Side-chain preferences of a nanobody modelled against the ATP synthase epsilon chain

The target is the epsilon chain of ATP synthase from Alphaproteobacteria, a small subunit of the enzyme's central stalk. The site lies on a set of strands and their adjoining loops, where hydrophobic side chains sit among polar groups and exposed backbone.

Target sequence: MSETLVQFELVSPEQLLMSEEVEMVVVPGSEGDFGVLPGHSPTITTVRPGVIHIFTNGTISSRIFVAGGFSEVTSDRCTVLAEEALPVDKMDKAIVESDLQIAIDELNKTDEKTAKKLAENRVNIQRAKLAAINSPVYQ

Starting nanobody: QVQLQESGGGLVQPGGSLRLSCAASGSIYSNDLVGWYRQAPGKQREPVAISVSEESTGYAEPVKGRFTISRDNAQNKVYLQMNSLKPEDTAVYYCWLYNVDSNVISWGQGTQVTVSS

Modelled complex:
């Protein structure tokens, strides 16, 4: 039936965010970005903060930022369990810059090891959001 | 925007091999996505292979183990090595490139591959 398509699902802890048949998807894996096409070998990987690129109708139909999570891939399905997810086109740079400064301030004022690690992760997430929004100007 | 031109298609017997080449008119950057789609007569276009990086590739199940995508960013070329060809591989093959930084996709004009006795 859909041997040329992959069922892509994006799930947050509280809801299913997207469920569509797609031509392929590129996922920001912690070991490097990887592509999921129909018949991909089964795997489970961690996902770093970054952008999921979704291909339909011969073009990039969606770019979705995820703050990290896990990807479960089977031969005809790719499920990403994301801690935070939103379309890149909906992200507001000024808000992300403000959130980055808040995270940096929190990192600078905490001494406790666990709290410092959490603050570092929040900084990393906001920097990844800026990278997604700012995409690339330098040649 | 980069322009792409495929070559290397043709008529081949079942079990034969072909190597498709795709020449880009400009730079292929290391973070660009490149790949191949195909369209057989009367069918929807389908993805065949993607190269996310020199070390990360993906293949659609019907071609896995038989086709190999590679890229030469220094020469601005993308390749598809096609081995053990079958009649069901008959299609027009299209090279594509996605520039991640500009969010622009480019397509080649296509090259015909026909696998027939």
């Amino acid at each position: 039936m859909s041997e040329t398509l992959v069922q892509f699902e994006l799930v947050s802890p509280e809801q299913l965010l997207m469920s569509e048949e797609v031509e392929m998807v590129v996922v920001p894996g912690s070991e490097g970005d990887f592509g999921v096409l129909p018949g991909h070998s089964p795997t489970i990987t961690t996902v770093r903060p970054g952008v999921i690129h979704i291909f339909t109708n011969g073009t990039i139909s969606s770019r979705i930022f995820v703050a990290g999570g896990f990807s479960e891939v089977t031969s005809d399905r790719c499920t990403v369990l994301a801690e935070e997810a939103l379309p890149v086109d909906k992200m507001d740079k000024a808000i992300v810059e403000s959130d980055l400064q808040i995270a940096i301030d929190e990192l600078n004022k905490t001494d406790e090891k666990t709290a410092k690690k959490l603050a570092e992760n929040r900084v990393n997430i906001q920097r990844a959001k800026l990278a997604a929004i700012n995409s690339p100007v330098y040649q | 925007q980069v322009q792409l031109q495929e070559s290397g298609g043709g008529l081949v017997q079942p079990g034969g091999s072909l190597r498709l080449s795709c020449a880009a008119s400009g730079s292929i950057y290391s973070n660009d996505l490149v790949g191949w789609y195909r369209q057989a007569p009367g069918k929807q276009r389908e993805p065949v292979a993607i190269s996310v990086s020199e070390e990360s590739t993906g293949y659609a199940e019907p071609v896995k183990g038989r086709f190999t995508i590679s890229r030469d960013n220094a020469q601005n070329k993308v390749y598809l090595q096609m081995n053990s060809l079958k009649p069901e591989d008959t299609a027009v093959y299209y090279c594509w490139l996605y520039n991640v930084d500009s969010n622009v996709i480019s397509w080649g004009q296509g090259t015909q591959v026909t696998v027939s006795s």

Residues are numbered sequentially along each chain, without an antibody scheme. The nanobody initially meets the target's Met24, Val26, Leu37, His53, Phe55 and Ile60, among others, using both its complementarity-determining regions (CDRs) and its framework. All structures and changes in binding described here are computed, and none has been checked by experiment. Each candidate is compared with the running best, at first the starting design, and every mutation is in the nanobody.

Candidate 1 combines Tyr98→Phe and Asp101→Met in CDR3 and is predicted to impair binding. Tyr98 rests on the target's His53 and Ile60, while Asp101 makes a backbone hydrogen bond with target Ser135. Both replacements remove polar groups, but the variant has no reliable pose, so neither can be singled out.

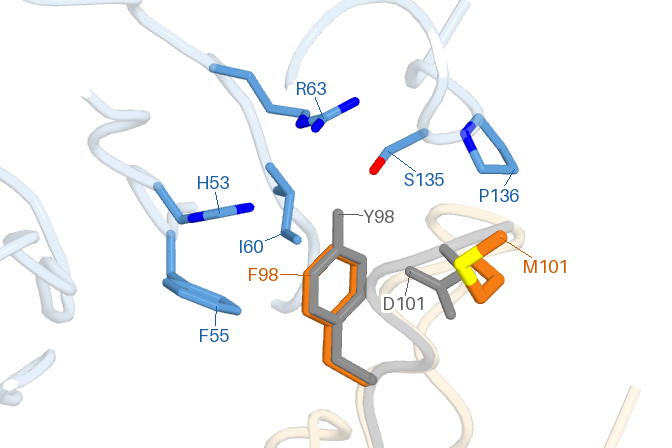
Tyr98→Phe and Asp101→Met near target His53, Ile60 and Ser135, with old side chains in gray, new ones in orange and target residues in blue. Only one of the repeated predictions is pictured each time, with dashes for its possible hydrogen bonds; the text counts only contacts that most of the models share.

Candidate 2, with Asn103→Tyr in CDR3, is inferior by the score. Asn103 lies against the target's Arg63, and with tyrosine the complex cannot be modelled confidently. The ring may be too bulky for this spot.

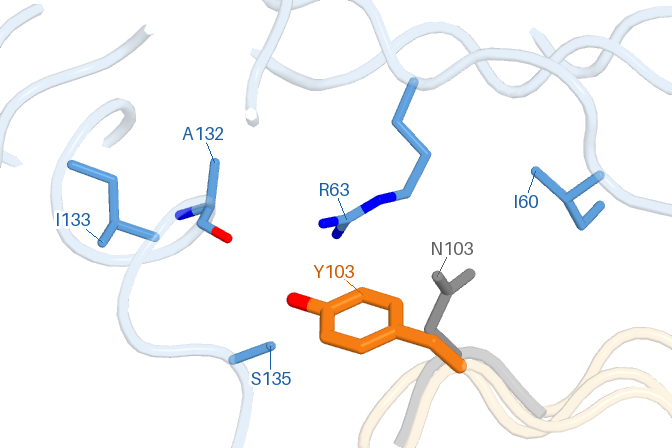
Asn103→Tyr, laid onto the earlier design's pose, near target Ile60, Arg63 and Ile133.

Candidate 3 carries Gly58→Asn in CDR2 with Trp96→Phe and Asp101→Asn in CDR3, and is expected to reduce affinity. Beforehand, Gly58 grazes target Leu37, Trp96 sits on target Met24 and Phe55, and Asp101 bonds to target Ser135. No dependable pose emerges to explain the loss.

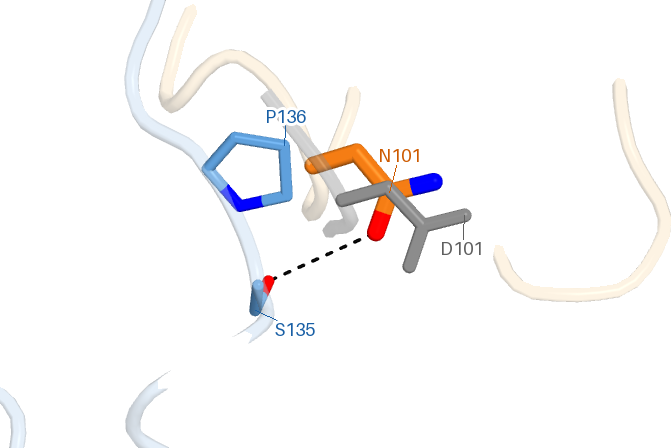
Asp101→Asn beside target Ser135 and Pro136.

Candidate 4 joins Leu33→Ile in CDR1 to Gly58→Asn and Tyr59→Asn in CDR2, and is predicted to improve binding. Residue 33 shifts its contact from target Phe55 to Val26, and residue 59 stays peripheral. Asn58 supplies an amide where glycine has no side chain, hydrogen bonding to the target's His40 and Gly35 backbone. These bonds plausibly help, although the three mutations are not separated here. All three enter the running best.

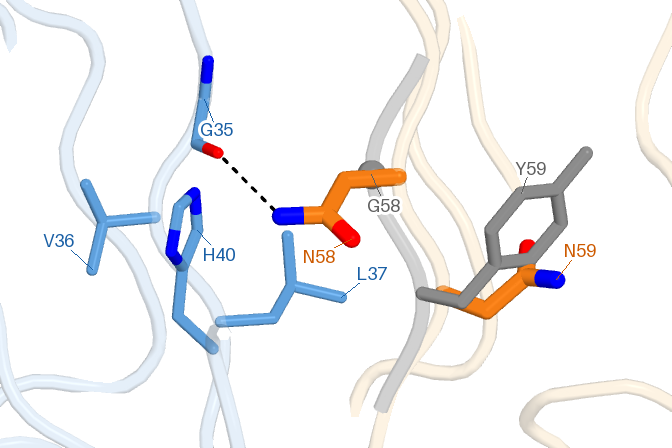
Gly58→Asn and Tyr59→Asn near target Gly35, Leu37 and His40.

In candidate 5, Ile50→Thr in CDR2 and Val100→Leu in CDR3 are predicted to diminish binding sharply. Ile50 covers the target's Met24 and Leu37, whereas Val100 only brushes target His53 and Ser135. The new pose is uncertain, but a smaller, polar threonine would be expected to suit that hydrophobic pair poorly.

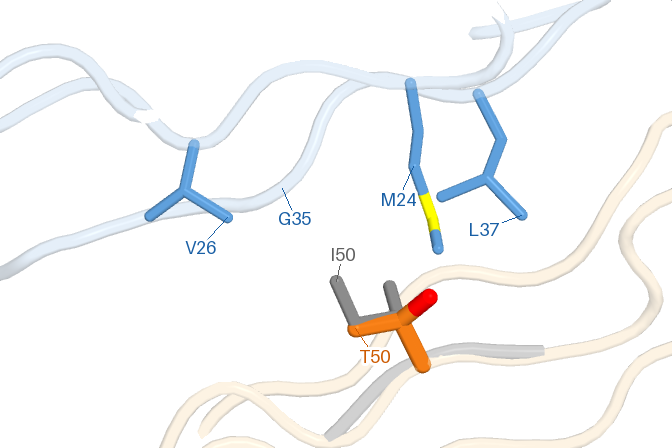
Ile50→Thr, laid onto the earlier design's pose, near target Met24, Val26 and Leu37.

Candidate 6 brings together Ile50→Leu, Asn58→Gly and Val100→Glu, and is inferior by the score. Leu50 keeps the contacts with target Met24 and Leu37 and adds Gly35, and Glu100 hydrogen bonds to target His53. Gly58, however, gives up both of the asparagine's bonds, a loss that the new contacts apparently do not offset.

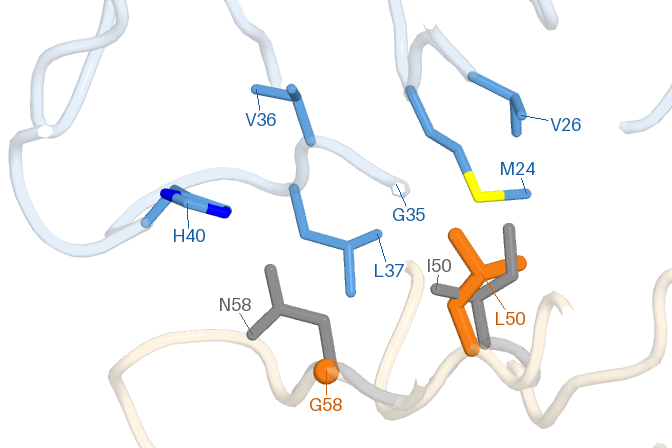
Ile50→Leu and Asn58→Gly near target Met24, Gly35, Leu37 and His40.

With Ile50→Ala and the CDR3 mutation Ile105→Phe, candidate 7 is expected to reduce affinity greatly. Alanine is probably too short to cover target Met24 and Leu37, and phenylalanine brings a large ring to where Ile105 meets target Thr59. Without a trustworthy pose, either could be responsible.

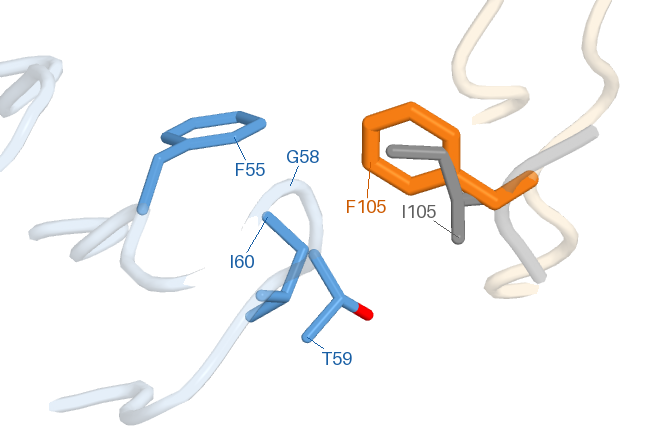
Ile105→Phe near target Phe55, Thr59 and Ile60.

Candidate 8, with Ile33→Phe alone, is predicted to boost binding substantially. Isoleucine reaches only the target's Val26, whereas phenylalanine spans Val26, His53 and Phe55. A broad, flat ring seems to fill this partly aromatic surface better than either branched side chain, even though the nanobody's Val52 loses touch with target Phe34. Phe33 is carried forward.

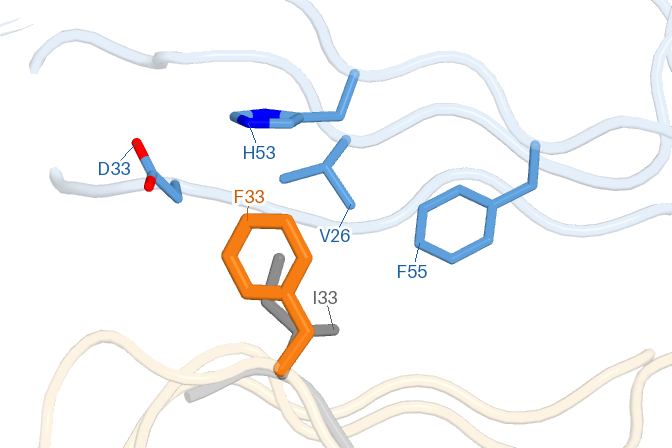
Ile33→Phe among target Val26, His53 and Phe55.

Candidate 9 makes the single mutation Asp101→Asn and leaves predicted binding essentially unchanged. Asp101 now lies against target Pro136, and asparagine trades this for a backbone hydrogen bond with target Ser135. The negative charge appears dispensable, but the running best keeps aspartate.

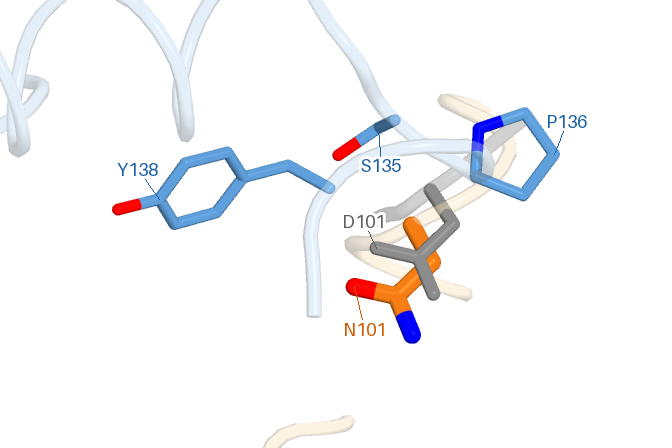
Asp101→Asn near target Ser135, Pro136 and Tyr138.

Candidate 10 combines Asp32→Leu in CDR1 with Asn58→Asp and Asn59→Ala, and is predicted to impair binding. Residue 32 has no lasting target contact in either form, and residue 59 still only skims target Leu37. Asp58 bonds to the Leu37 backbone in place of target Gly35 and His40. The nanobody's Phe33 also loses target Phe55, and its Ile105 loses target Thr59, so the cost may be indirect.

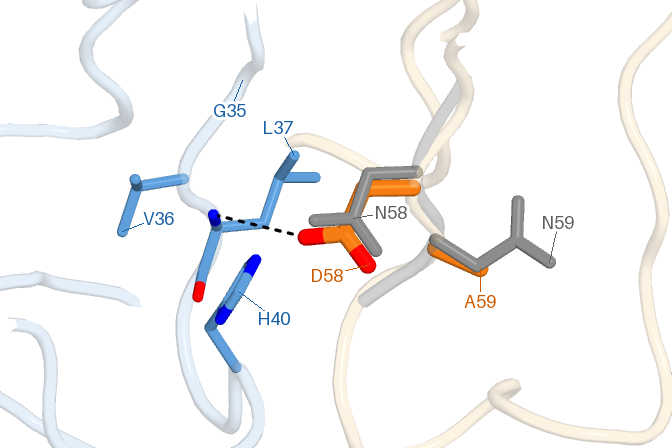
Asn58→Asp and Asn59→Ala near target Gly35, Leu37 and His40.

Candidate 11 changes all three CDRs, through Tyr29→Val, Val52→Leu and Asn99→Tyr, and is far inferior by the score. Residue 29 loses a faint contact with target Tyr138, and residue 99 has no steady partner before or after. Leu52 keeps target Val26 and Asp33 and adds Phe34. These contacts do not account for so large a drop.

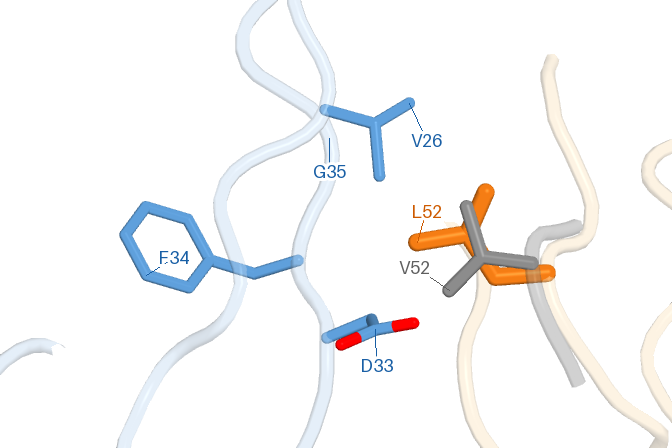
Val52→Leu near target Val26, Asp33 and Phe34.

In candidate 12, Asn58→Asp alone is expected to leave affinity about the same. Aspartate replaces the bonds to target Gly35 and His40 with one to the Leu37 backbone, while lying against Leu37 and His40. Either short polar side chain seems to serve, which suggests that candidate 10 suffers from its other mutations or their combination. Asn58 stays.

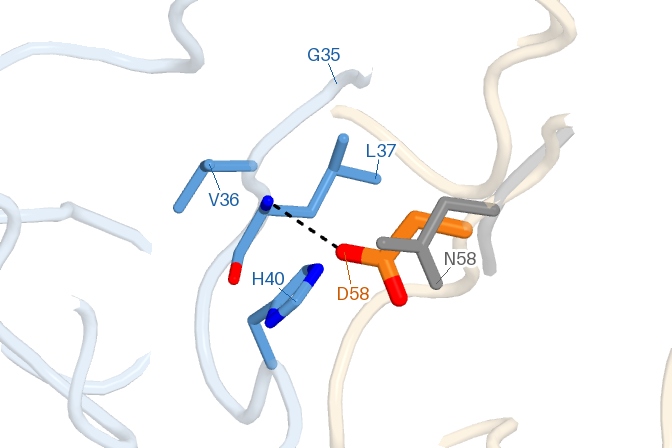
Asn58→Asp beside target Gly35, Val36, Leu37 and His40.

Candidate 13, with only Asn58→Gly, is predicted to diminish binding. The bonds to target Gly35 and His40 vanish, and a new one from the nanobody's Lys64 to target Ser41 does not compensate. This isolates the value of the side chain at 58 and offers a likely explanation for candidate 6.

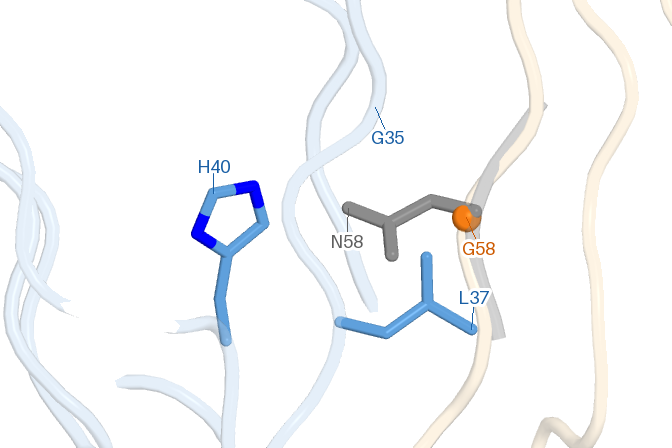
Asn58→Gly near target Gly35, Leu37 and His40.

For candidate 14, the mutation is Tyr98→Glu, and it is expected to reduce affinity severely. The ring that rests on target His53 and Ile60 gives way to a flexible, charged side chain, and no credible pose remains. A carboxylate is probably a poor cover for the nonpolar Ile60.

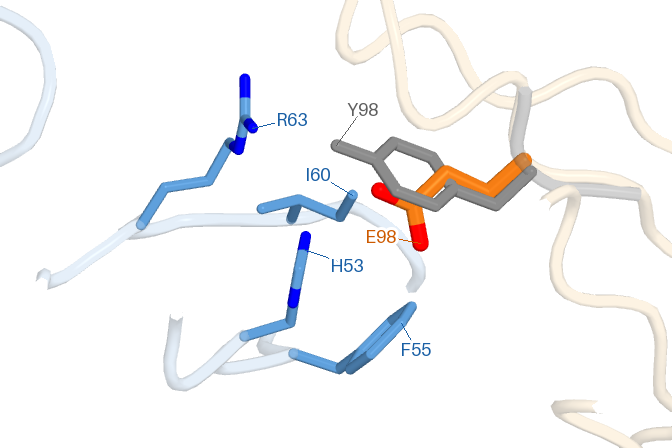
Tyr98→Glu near target His53, Phe55, Ile60 and Arg63.

Candidate 15 carries Asp32→Thr, Phe33→Leu and Asn58→Leu, and is predicted to impair binding heavily. Its pose is unresolved. Residue 32 has no stable contact to lose, but the other mutations remove the ring spanning target Val26, His53 and Phe55 and the amide bonded to target Gly35 and His40. Both losses probably contribute.

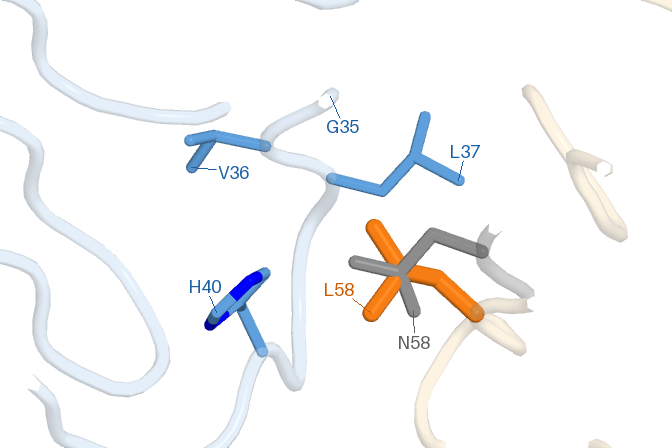
Asn58→Leu near target Gly35, Leu37 and His40.

Candidate 16 pairs Ile50→Gln with Val100→Ile and is markedly inferior by the score. Glutamine brings a polar amide to the position facing target Met24 and Leu37, while the mutation at the peripheral residue 100 is conservative. As with threonine and alanine at 50, the complex cannot be placed with confidence. Only leucine preserves a pose, suggesting a need for hydrophobic bulk, although position 50 is never mutated alone.

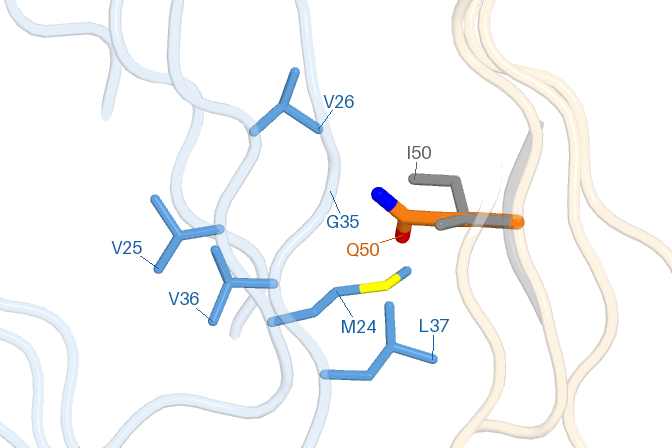
Ile50→Gln, laid onto the earlier design's pose, near target Met24, Val26 and Leu37.

In candidate 17, Asn59→Tyr and Tyr98→His are predicted to diminish binding strongly. Residue 59 remains at the edge of target Leu37. His98 keeps target Ile60 but loses His53, so its smaller, more polar ring is the likelier cause, though the two effects are not separated.

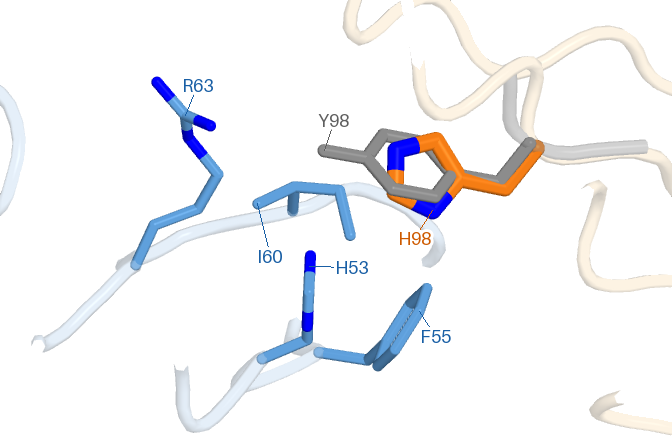
Tyr98→His near target His53, Phe55 and Ile60.

Candidate 18 combines Asn59→Phe with Trp96→Phe and is expected to enhance affinity. Phe59 lightly touches target Pro38 as well as Leu37, and Phe96 retains tryptophan's contacts with target Met24 and Phe55, while the nanobody's Ile50 loses target Leu37. The smaller ring at 96 may fit better, but the contacts neither explain the gain clearly nor assign it to one mutation. Both are kept. Trp96→Phe also appears in the inferior candidate 3, a reminder that a combination's outcome need not describe each member.

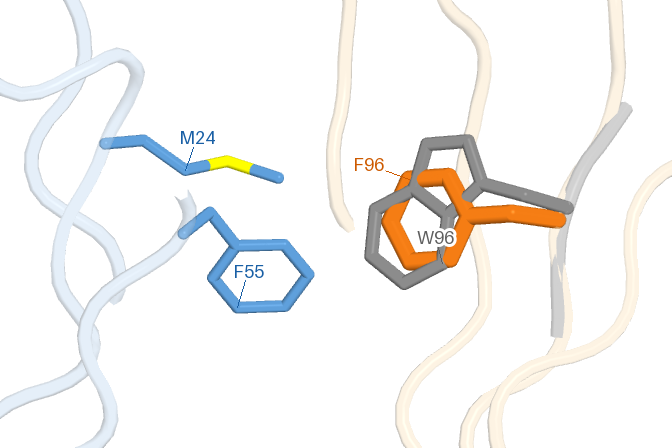
Trp96→Phe against target Met24 and Phe55.

Candidate 18 is the best design overall. It differs from the start by Leu33→Phe, Gly58→Asn, Tyr59→Phe and Trp96→Phe, has a confidently modelled interface and is predicted to bind far better.

Final nanobody: QVQLQESGGGLVQPGGSLRLSCAASGSIYSNDFVGWYRQAPGKQREPVAISVSEESTNFAEPVKGRFTISRDNAQNKVYLQMNSLKPEDTAVYYCFLYNVDSNVISWGQGTQVTVSS

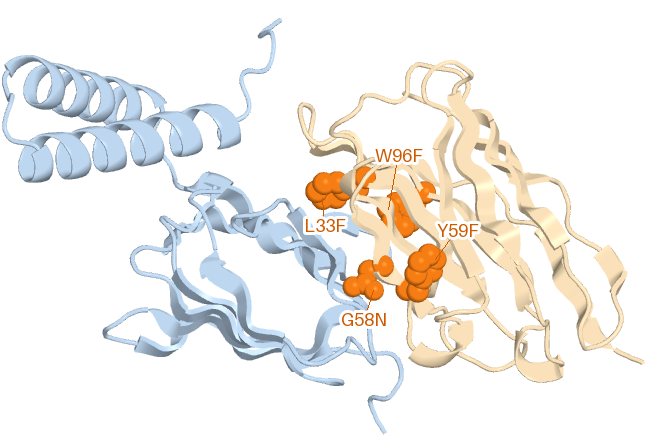
The whole final complex, with the target in pale blue, the nanobody in pale orange and side chains that differ from the start as orange spheres.

The predictions favor a binder that covers the target's Met24, Val26, His53, Phe55 and Ile60 with hydrophobic and aromatic side chains. Phenylalanine at nanobody position 33 has the clearest support. It is accompanied by a bulky aliphatic residue at 50, tyrosine at 98 and an aromatic ring at 96, where phenylalanine is preferred when introduced together with Phe59. Beside this patch, the target's Gly35 to His40 stretch favors a short hydrogen-bonding side chain at 58, either asparagine or aspartate. The nanobody's Tyr37, Ser56, Glu61 and Trp107 keep their hydrogen bonds to target Glu23 and the backbone of target Asp33, Pro38 and Gly58, respectively, although their importance is untested.

The predictions argue against glycine at 58, glutamate at 98 and tyrosine at 103. With less certainty, because the mutations come in combinations, they also disfavor small or polar residues at 50, histidine at 98 and leucine at 58. Added contacts at the margins do not reliably help, and the favored design keeps the hydrophobic patch covered and the neighboring loop hydrogen bonded.